Q: What is the target?

A: It is a YtkA-like domain-containing protein from Bacteriovoracales, possibly just one domain of it. The binder is an 80-residue minibinder. All structures and outcomes here are computed, not measured.

Q: The target sequence is: MKKLIALTIALFSLNAFSHCPNEIVLEQGELCFNYTWTNGPHLNGAHGGGHHHMMKNTGRPMASTLEVAFWKHGDSTHAPVQIEGLRIYPWMIMNNGMEHGSRPETLTYDSARGIYIVSDLYFSKMMGYWEVRFAVLAGSDFDPKSDYVQKFEVEFK

The starting binder is: MSKLEELLKDFRYYLNFVKYVYPSPDEKYSKSESFRKEFIELAKKMGLSKKDIKKLIKIMDKEEKKFKKEVEELKKEKKK

Predicted structure:
């Protein structure tokens, strides 16, 4: 009985916290977000030899697509929130300390579903790891190395 | 693997990324030059000797030359 009560309390606690699987703090307040890869994530450059016709896959890069939903922290309805000036971009951190972007991503909003769609995300195979970074552009200088407000590491399978 | 060999391995991977990811030759050339400059600065930051930095530059220039030939070959294939 104590274990069943504790499990029930834990399930209610998980529901409250699962409303905010990821937090992002903005000037306007704290939001929650969740994301889903609808294509990929794809890791490009399987052999790294410059032979674009050597393998069956031809070596052409594959773009990845990410869907992201935002809502106010504590809003159990998950009412969609749009963020003015939002940028969601890929960033590479190499084992040797270098950092690099990728080609320009594409960000669109699907108002029917209340979600952002990030397309044209390209991830190359390198010694290091990739992040997806979130920034809010406010008309001042933007430094992709430091001016992000949230990020997560891309996991390739 | 030495610091120099690690940098060269990463530089070769990065040229391959540039070749496949950026669509236009101008973008490929611009980005590859940017990475070359960054790798030189990284080598200095990592404390490589002046002798090793000169060696790095020499080998990177060879890799850039190979890369540019590959980009030009891709341009010729596209025009056909």
């Amino acid at each position: 009985m104590k274990k069943l009560i504790a499990l029930t309390i834990a399930l209610f606690s998980l529901n409250a916290f699962s409303h905010c699987p990821n937090e992002i703090v903005l000037e306007q307040g704290e939001l929650c977000f969740n994301y889903t890869w609808t294509n990929g994530p794809h890791l490009n450059g399987a052999h790294g030899g410059g032979h674009h016709h050597m393998m069956k896959n031809t070596g052409r890069p594959m773009a990845s697509t990410l869907e992201v939903a935002f809502w106010k922290h504590g809003d159990s309805t998950h009412a969609p929130v749009q963020i003015e000036g939002l940028r969601i971009y890929p960033w590479m951190i190499m084992n040797n300390g270098m950092e690099h972007g990728s080609r320009p991503e594409t960000l669109t909003y699907d108002s029917a579903r209340g979600i952002y769609i990030v397309s044209d995300l390209y991830f190359s195979k390198m010694m290091g790891y990739w992040e997806v970074r979130f920034a809010v552009l406010a008309g001042s200088d933007f430094d992709p190395k430091s001016d992000y407000v949230q990020k997560f590491e891309v996991e390739f399978k | 693997m030495s610091k120099l060999e690690e940098l060269l391995k990463d530089f070769r991977y990065y040229l391959n990324f540039v070749k496949y990811v950026y669509p236009s030759p101008d973008e490929k050339y611009s980005k590859s030059e940017s990475f070359r400059k960054e790798f030189i600065e990284l080598a200095k930051k990592m404390g490589l000797s002046k002798k090793d930095i000169k060696k790095l530059i020499k080998i990177m220039d060879k890799e850039e030359k190979k890369f540019k030939k590959e980009v030009e070959e891709l341009k010729k294939e596209k025009k056909k």

Where is the site?

A: It spans the target's strand residues Met92, Met94, Met98, His100 and Trp130, and loop residues including Pro61, Asn96, Ser102, Arg103, Tyr122 and Ser124 through Met127.

Q: The binder's first helix rests Tyr20 against target Pro61. Is tyrosine 20 to tryptophan predicted to be neutral for binding?

A: Yes, neutral. Tryptophan also meets Pro61, though the pose shifts. Either ring seems adequate, so the starting design remains the current lead.

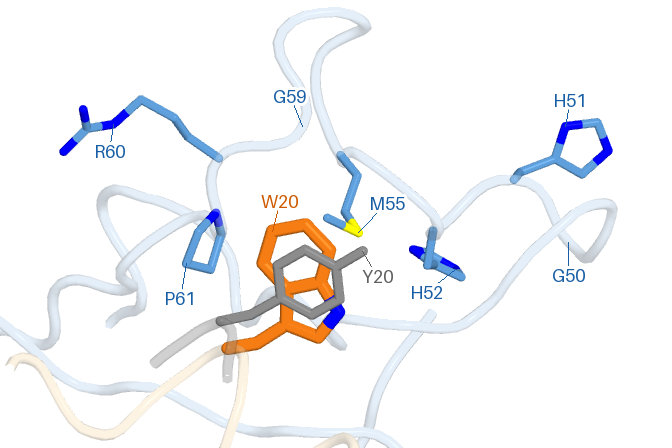
Tyrosine 20 to tryptophan near target Pro61, with the old side chain gray, the new one orange and target residues blue. In every panel, a dashed line is a polar contact in that particular model; the text follows the consensus of the predictions, so the two can differ.

Q: Binder Tyr14 lies against target Met94, His100 and Met126. Would a variant with tyrosine 14 to proline be expected to beat the current lead?

A: Probably not; it would fall short. No reliable pose emerges. Proline removes the aromatic ring and probably disrupts the helix.

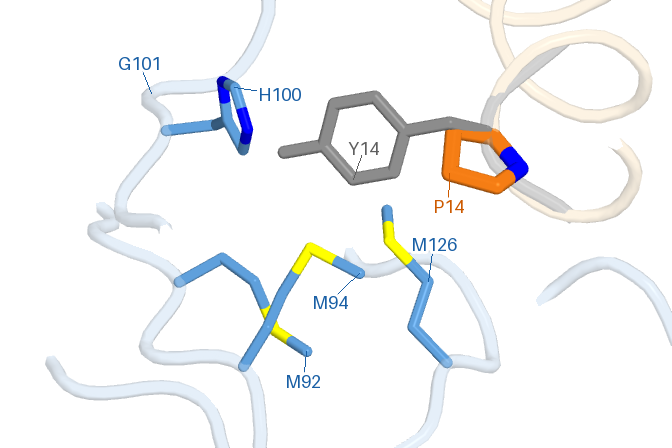
Tyrosine 14 to proline, overlaid on the earlier pose near target Met94, His100 and Met126.

Q: Binder Tyr13 grazes target Lys125 and Met126. Does predicted binding survive tyrosine 13 to glycine intact?

A: Yes, intact. Glycine only brushes target Gly48, suggesting that this ring contributes little here. The edit is not kept.

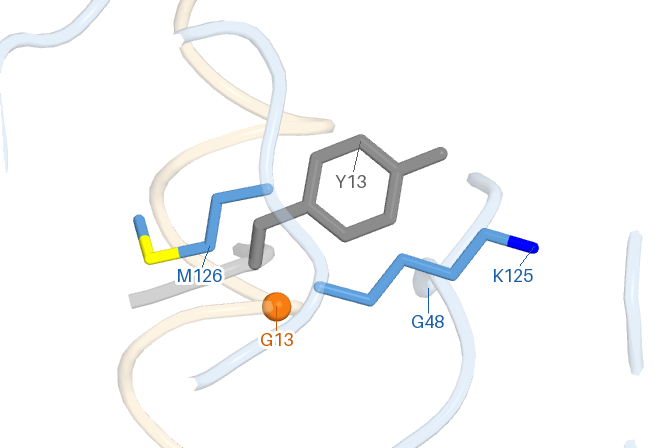
Tyrosine 13 to glycine near target Gly48, Lys125 and Met126.

Q: Pro23, in a binder loop, sits against target Arg103. Would proline 23 to glutamate be worth keeping?

A: Yes, predicted binding improves greatly, and this becomes the current lead. Glutamate forms a salt bridge with Arg103, and that charge pairing likely explains the gain. The pose also shifts, letting binder Tyr22 hydrogen-bond to the backbone of target Ser102.

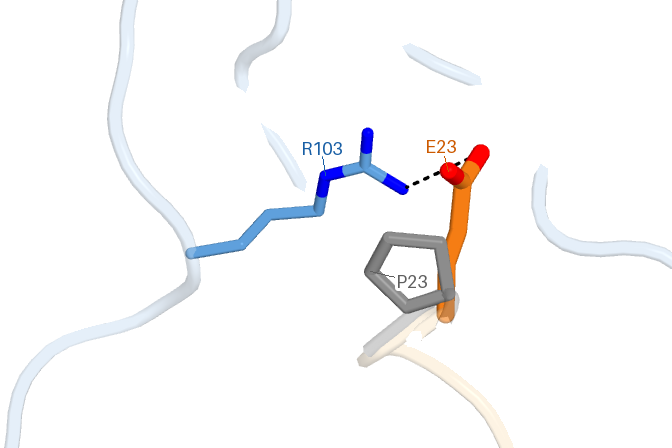
Proline 23 to glutamate beside target Arg103.

Q: Besides that bond, binder Tyr22 presses against target Ser102 and Arg103. Does tyrosine 22 to phenylalanine do anything to predicted binding?

A: Yes, it weakens it. The ring keeps its neighbors, but the hydrogen bond goes with the hydroxyl, which seems costly in this setting.

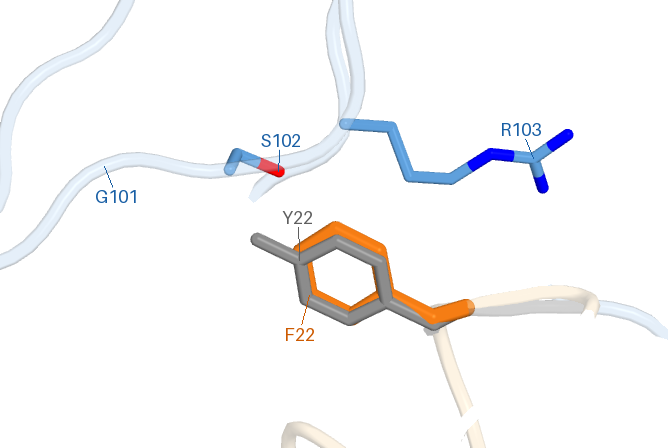
Tyrosine 22 to phenylalanine near target Ser102 and Arg103.

Q: Binder Glu23 pairs with target Arg103. Is glutamate 23 to isoleucine likely to harm binding?

A: Yes, it is predicted to be very harmful, with no dependable pose. Isoleucine, like the original proline, cannot offer arginine an opposite charge.

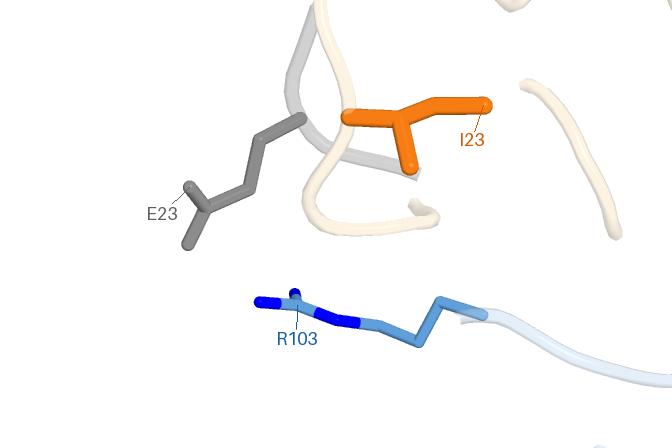
Glutamate 23 to isoleucine, overlaid on the earlier pose beside target Arg103.

Q: In the binder's second helix, Phe39 contacts target Met98. Is phenylalanine 39 to leucine neutral in the predictions?

A: No, it's beneficial, and it joins the current lead. Leucine contacts the same methionine. It may fit more comfortably, but the contacts alone don't explain the gain.

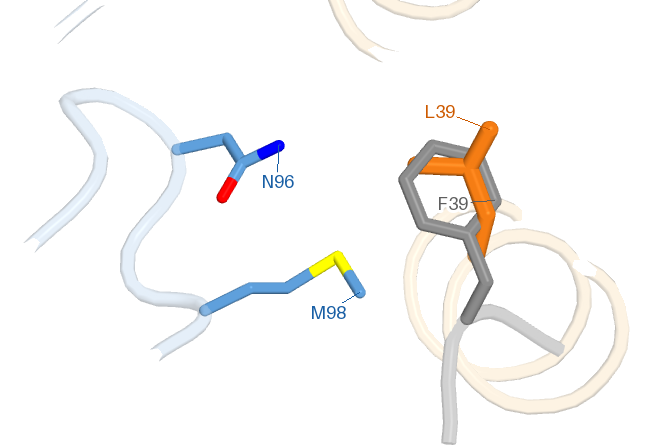
Phenylalanine 39 to leucine near target Asn96 and Met98.

Q: Binder Phe35 covers target Met94, Met98 and His100, while binder Glu38 touches Met98. Would phenylalanine 35 to isoleucine with glutamate 38 to methionine beat the current lead?

A: Probably not; predicted binding falls far short. The pose shifts, isoleucine reaches only Met98, and the new methionine finds no stable partner. Lost coverage of the strands is a plausible cause, but this variant cannot separate the edits.

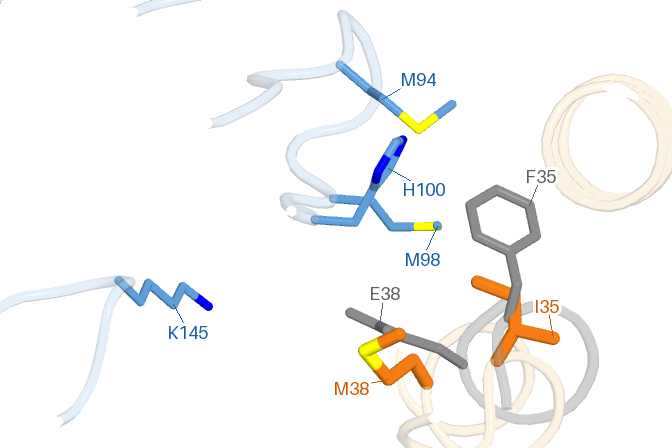
Phenylalanine 35 to isoleucine and glutamate 38 to methionine near target Met94, Met98 and His100.

Q: Binder Glu33 has no lasting contact with the target. Does predicted binding survive glutamate 33 to aspartate?

A: Yes, essentially unchanged. Aspartate also stays clear of the target and keeps the charge, so probably little is at stake. The current lead stands.

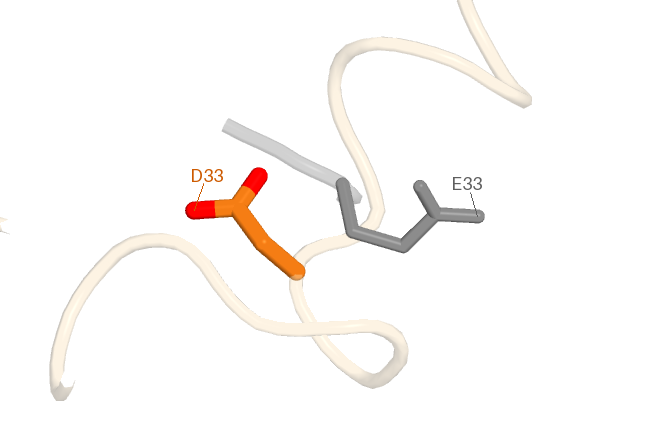
Glutamate 33 to aspartate, with the earlier binder overlaid on the new pose and no target residue close enough to draw.

Q: Binder Met46 also lacks a regular target partner. Would methionine 46 to leucine be worth adopting?

A: Not especially; predicted binding barely changes. Leucine gains no partner either, and this hydrophobic exchange appears peripheral.

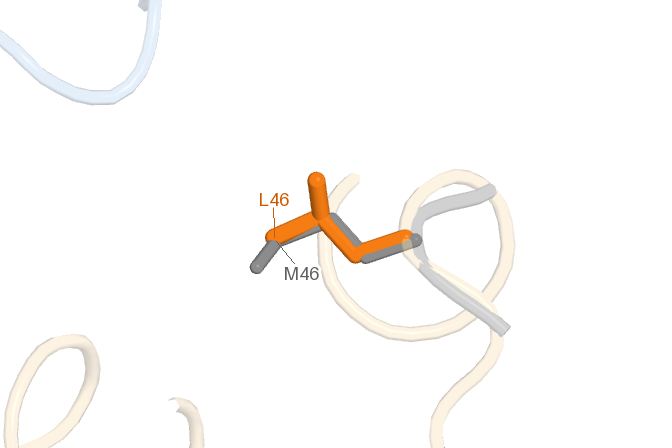
Methionine 46 to leucine, with no target residue close enough to draw.

Q: Binder Tyr22 still bonds to target Ser102, and binder Leu42 leans on target Asn96 and Met98. Does tyrosine 22 to phenylalanine with leucine 42 to valine affect predicted binding?

A: Yes, it weakens it. Both keep their neighbors, but the Ser102 bond disappears and the pose shifts. The missing hydroxyl could account for this, leaving valine's share unclear.

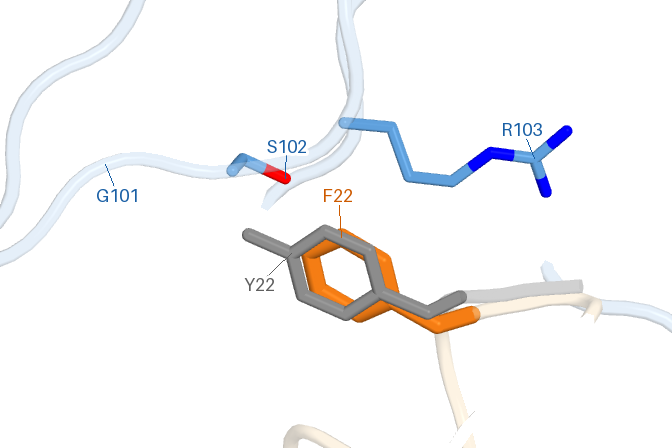
Tyrosine 22 to phenylalanine in the double variant, near target Ser102 and Arg103.

Q: Is tyrosine 22 to phenylalanine alone, at that same Ser102 contact, likely to harm the current lead now that it carries Leu39?

A: Yes, it is predicted to be harmful. The ring stays against target Ser102 and Arg103 without the hydrogen bond, so the valine edit isn't needed to explain the previous decline.

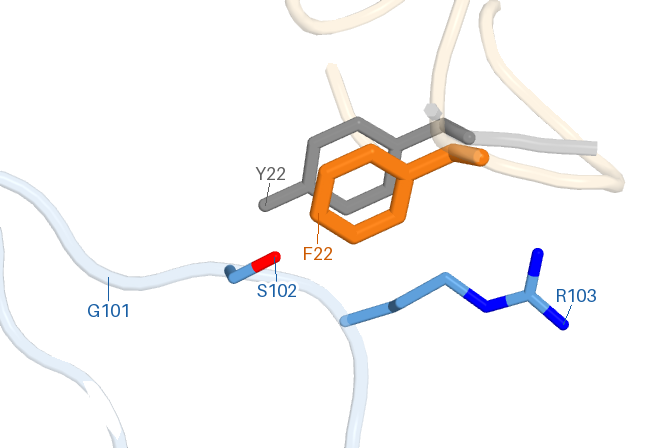
Tyrosine 22 to phenylalanine near target Gly101, Ser102 and Arg103.

Q: Back at binder Leu42, against target Asn96 and Met98, is leucine 42 to asparagine a neutral change?

A: No, it's predicted to be detrimental. Asparagine adds a hydrogen bond to the Asn96 backbone, but binder Asp10 loses its own bond to that residue. A polar amide probably also suits Met98 less well than leucine does.

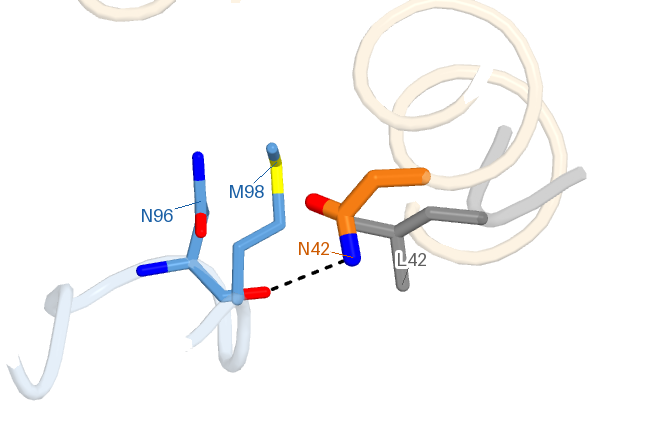
Leucine 42 to asparagine near target Asn96 and Met98.

Q: Binder Phe17 nestles among target His100, Ser102, Ser124, Met126 and Trp130. Binder Val21 touches target Tyr122 and Arg103, bonding to the latter through its own backbone. Would phenylalanine 17 to tyrosine with valine 21 to methionine beat the current lead?

A: Probably not; predicted binding is far worse, with no credible pose. An added hydroxyl or a longer side chain might crowd this patch, but neither edit can be singled out.

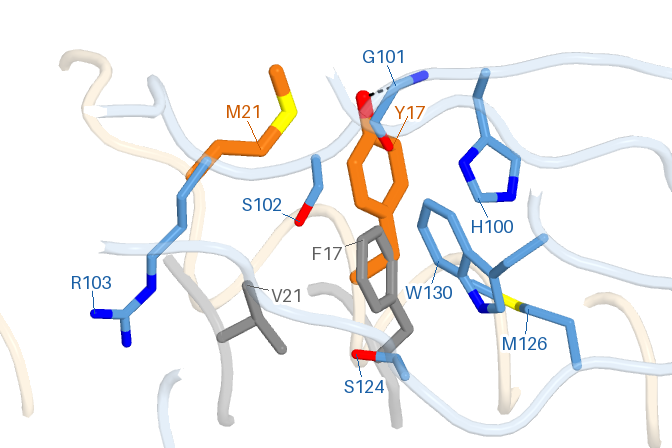
Phenylalanine 17 to tyrosine and valine 21 to methionine near target Arg103, Ser124, Met126 and Trp130.

Q: Binder Phe35 spans target Met94, Met98 and His100. Does predicted binding survive phenylalanine 35 to isoleucine alone?

A: No, it weakens sharply. The binder shifts, and isoleucine meets target Met126 instead. This edit is damaging even without the change at 38, probably because a branched side chain cannot cover the strands as a flat ring does.

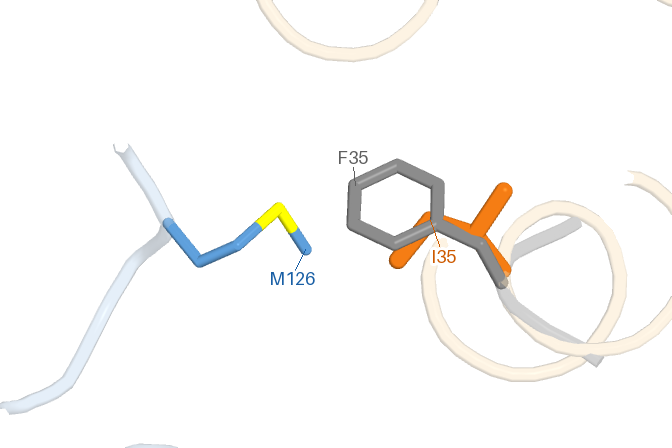
Phenylalanine 35 to isoleucine near target Met126, with the earlier binder overlaid on the new pose.

Q: Binder Glu6 makes no consistent target contact, while binder Tyr22 bonds to target Ser102. Would glutamate 6 to alanine with tyrosine 22 to phenylalanine be worth keeping?

A: Yes, predicted binding improves, and both edits enter the current lead. The Ser102 bond is lost, alanine skims target Met127, and binder Tyr14 and Phe17 now reach target Met92. Since Phe22 alone does worse, Ala6 may compensate by helping the first helix settle. It never appears alone, however, so the gain belongs to the pair.

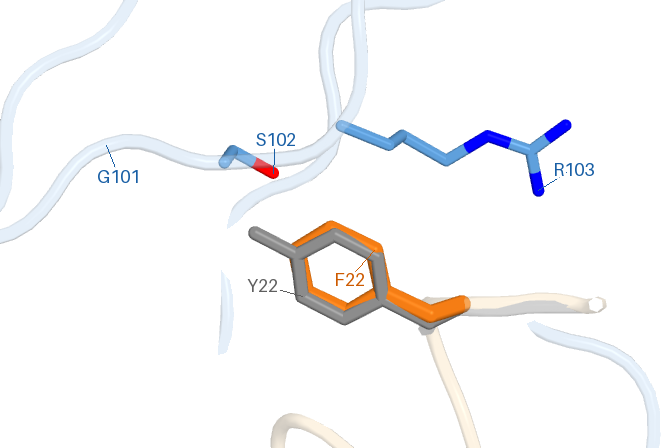
Tyrosine 22 to phenylalanine in the variant also carrying Ala6, near target Ser102 and Arg103.

Q: Binder Asn16 has no fixed target partner, and binder Phe17 now meets target Met92, Ser102, Ser124 and Trp130. Does asparagine 16 to leucine with phenylalanine 17 to lysine change predicted binding?

A: Yes, it weakens it greatly, and no pose is convincing. Putting a charge in place of a ring beside methionine and tryptophan is the likelier cause, though the edits are not separated.

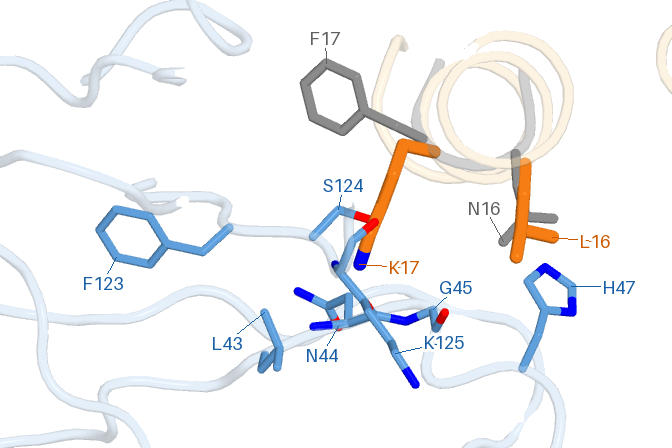
Asparagine 16 to leucine and phenylalanine 17 to lysine, overlaid on the earlier pose near target Asn44, Phe123 and Ser124.

Q: Binder Asp10 touches target Met94 and Met127 and hydrogen-bonds to target Asn96. Is aspartate 10 to leucine likely to be harmful?

A: Yes, it is predicted to be severely harmful, leaving no trustworthy pose. Despite the neighboring methionines, this position seems to need a polar partner for Asn96.

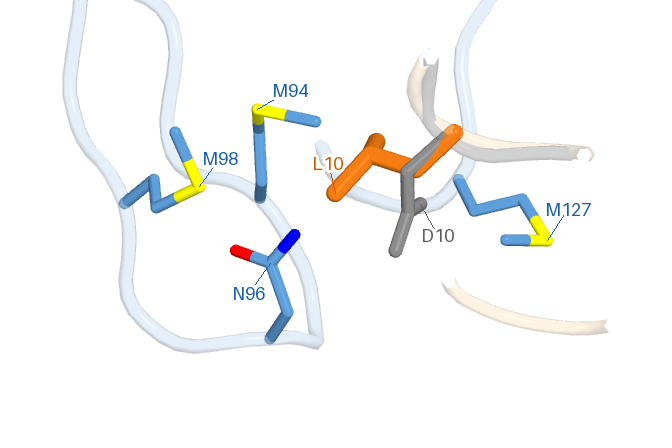
Aspartate 10 to leucine, overlaid on the earlier pose near target Met94, Asn96 and Met127.

Q: Which design is best overall?

A: The one carrying Ala6, Phe22, Glu23 and Leu39. It is predicted to bind far better than the start, with a confidently modelled interface.

Its sequence is: MSKLEALLKDFRYYLNFVKYVFESPDEKYSKSESFRKELIELAKKMGLSKKDIKKLIKIMDKEEKKFKKEVEELKKEKKK

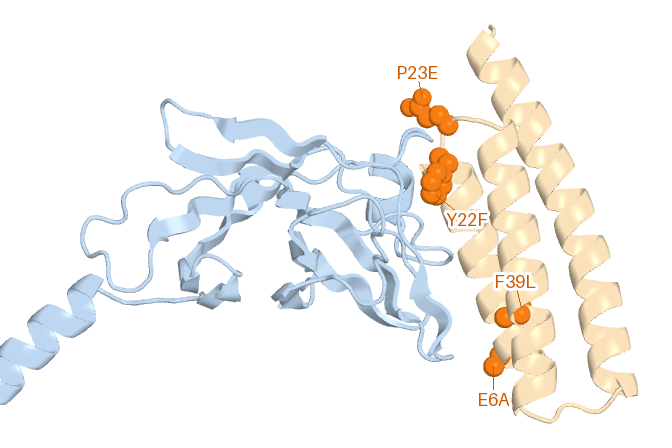
The final complex, with the target pale blue, the binder pale orange and side chains that differ from the start as orange spheres.

Q: What does this target want from a binder?

A: The predictions favor polar anchors around a hydrophobic middle. The anchors are binder Glu23, paired with target Arg103, and binder Asp10, bonded to target Asn96. Between them, binder Tyr14, Phe17 and Phe35 lay rings across the target's methionine-rich strands, with Val21 beside target Tyr122, although the evidence for 17 and 21 comes from paired edits. Near target Met98, leucine is favored at binder positions 39 and 42. Position 22 prefers tyrosine, with phenylalanine coming out ahead only alongside Ala6. Positions 13, 20, 33 and 46 tolerate the edits tried.

The predictions argue against hydrophobic replacements for either anchor, proline at 14, isoleucine at 35, asparagine at 42 and, less certainly, replacing the phenylalanine at 17.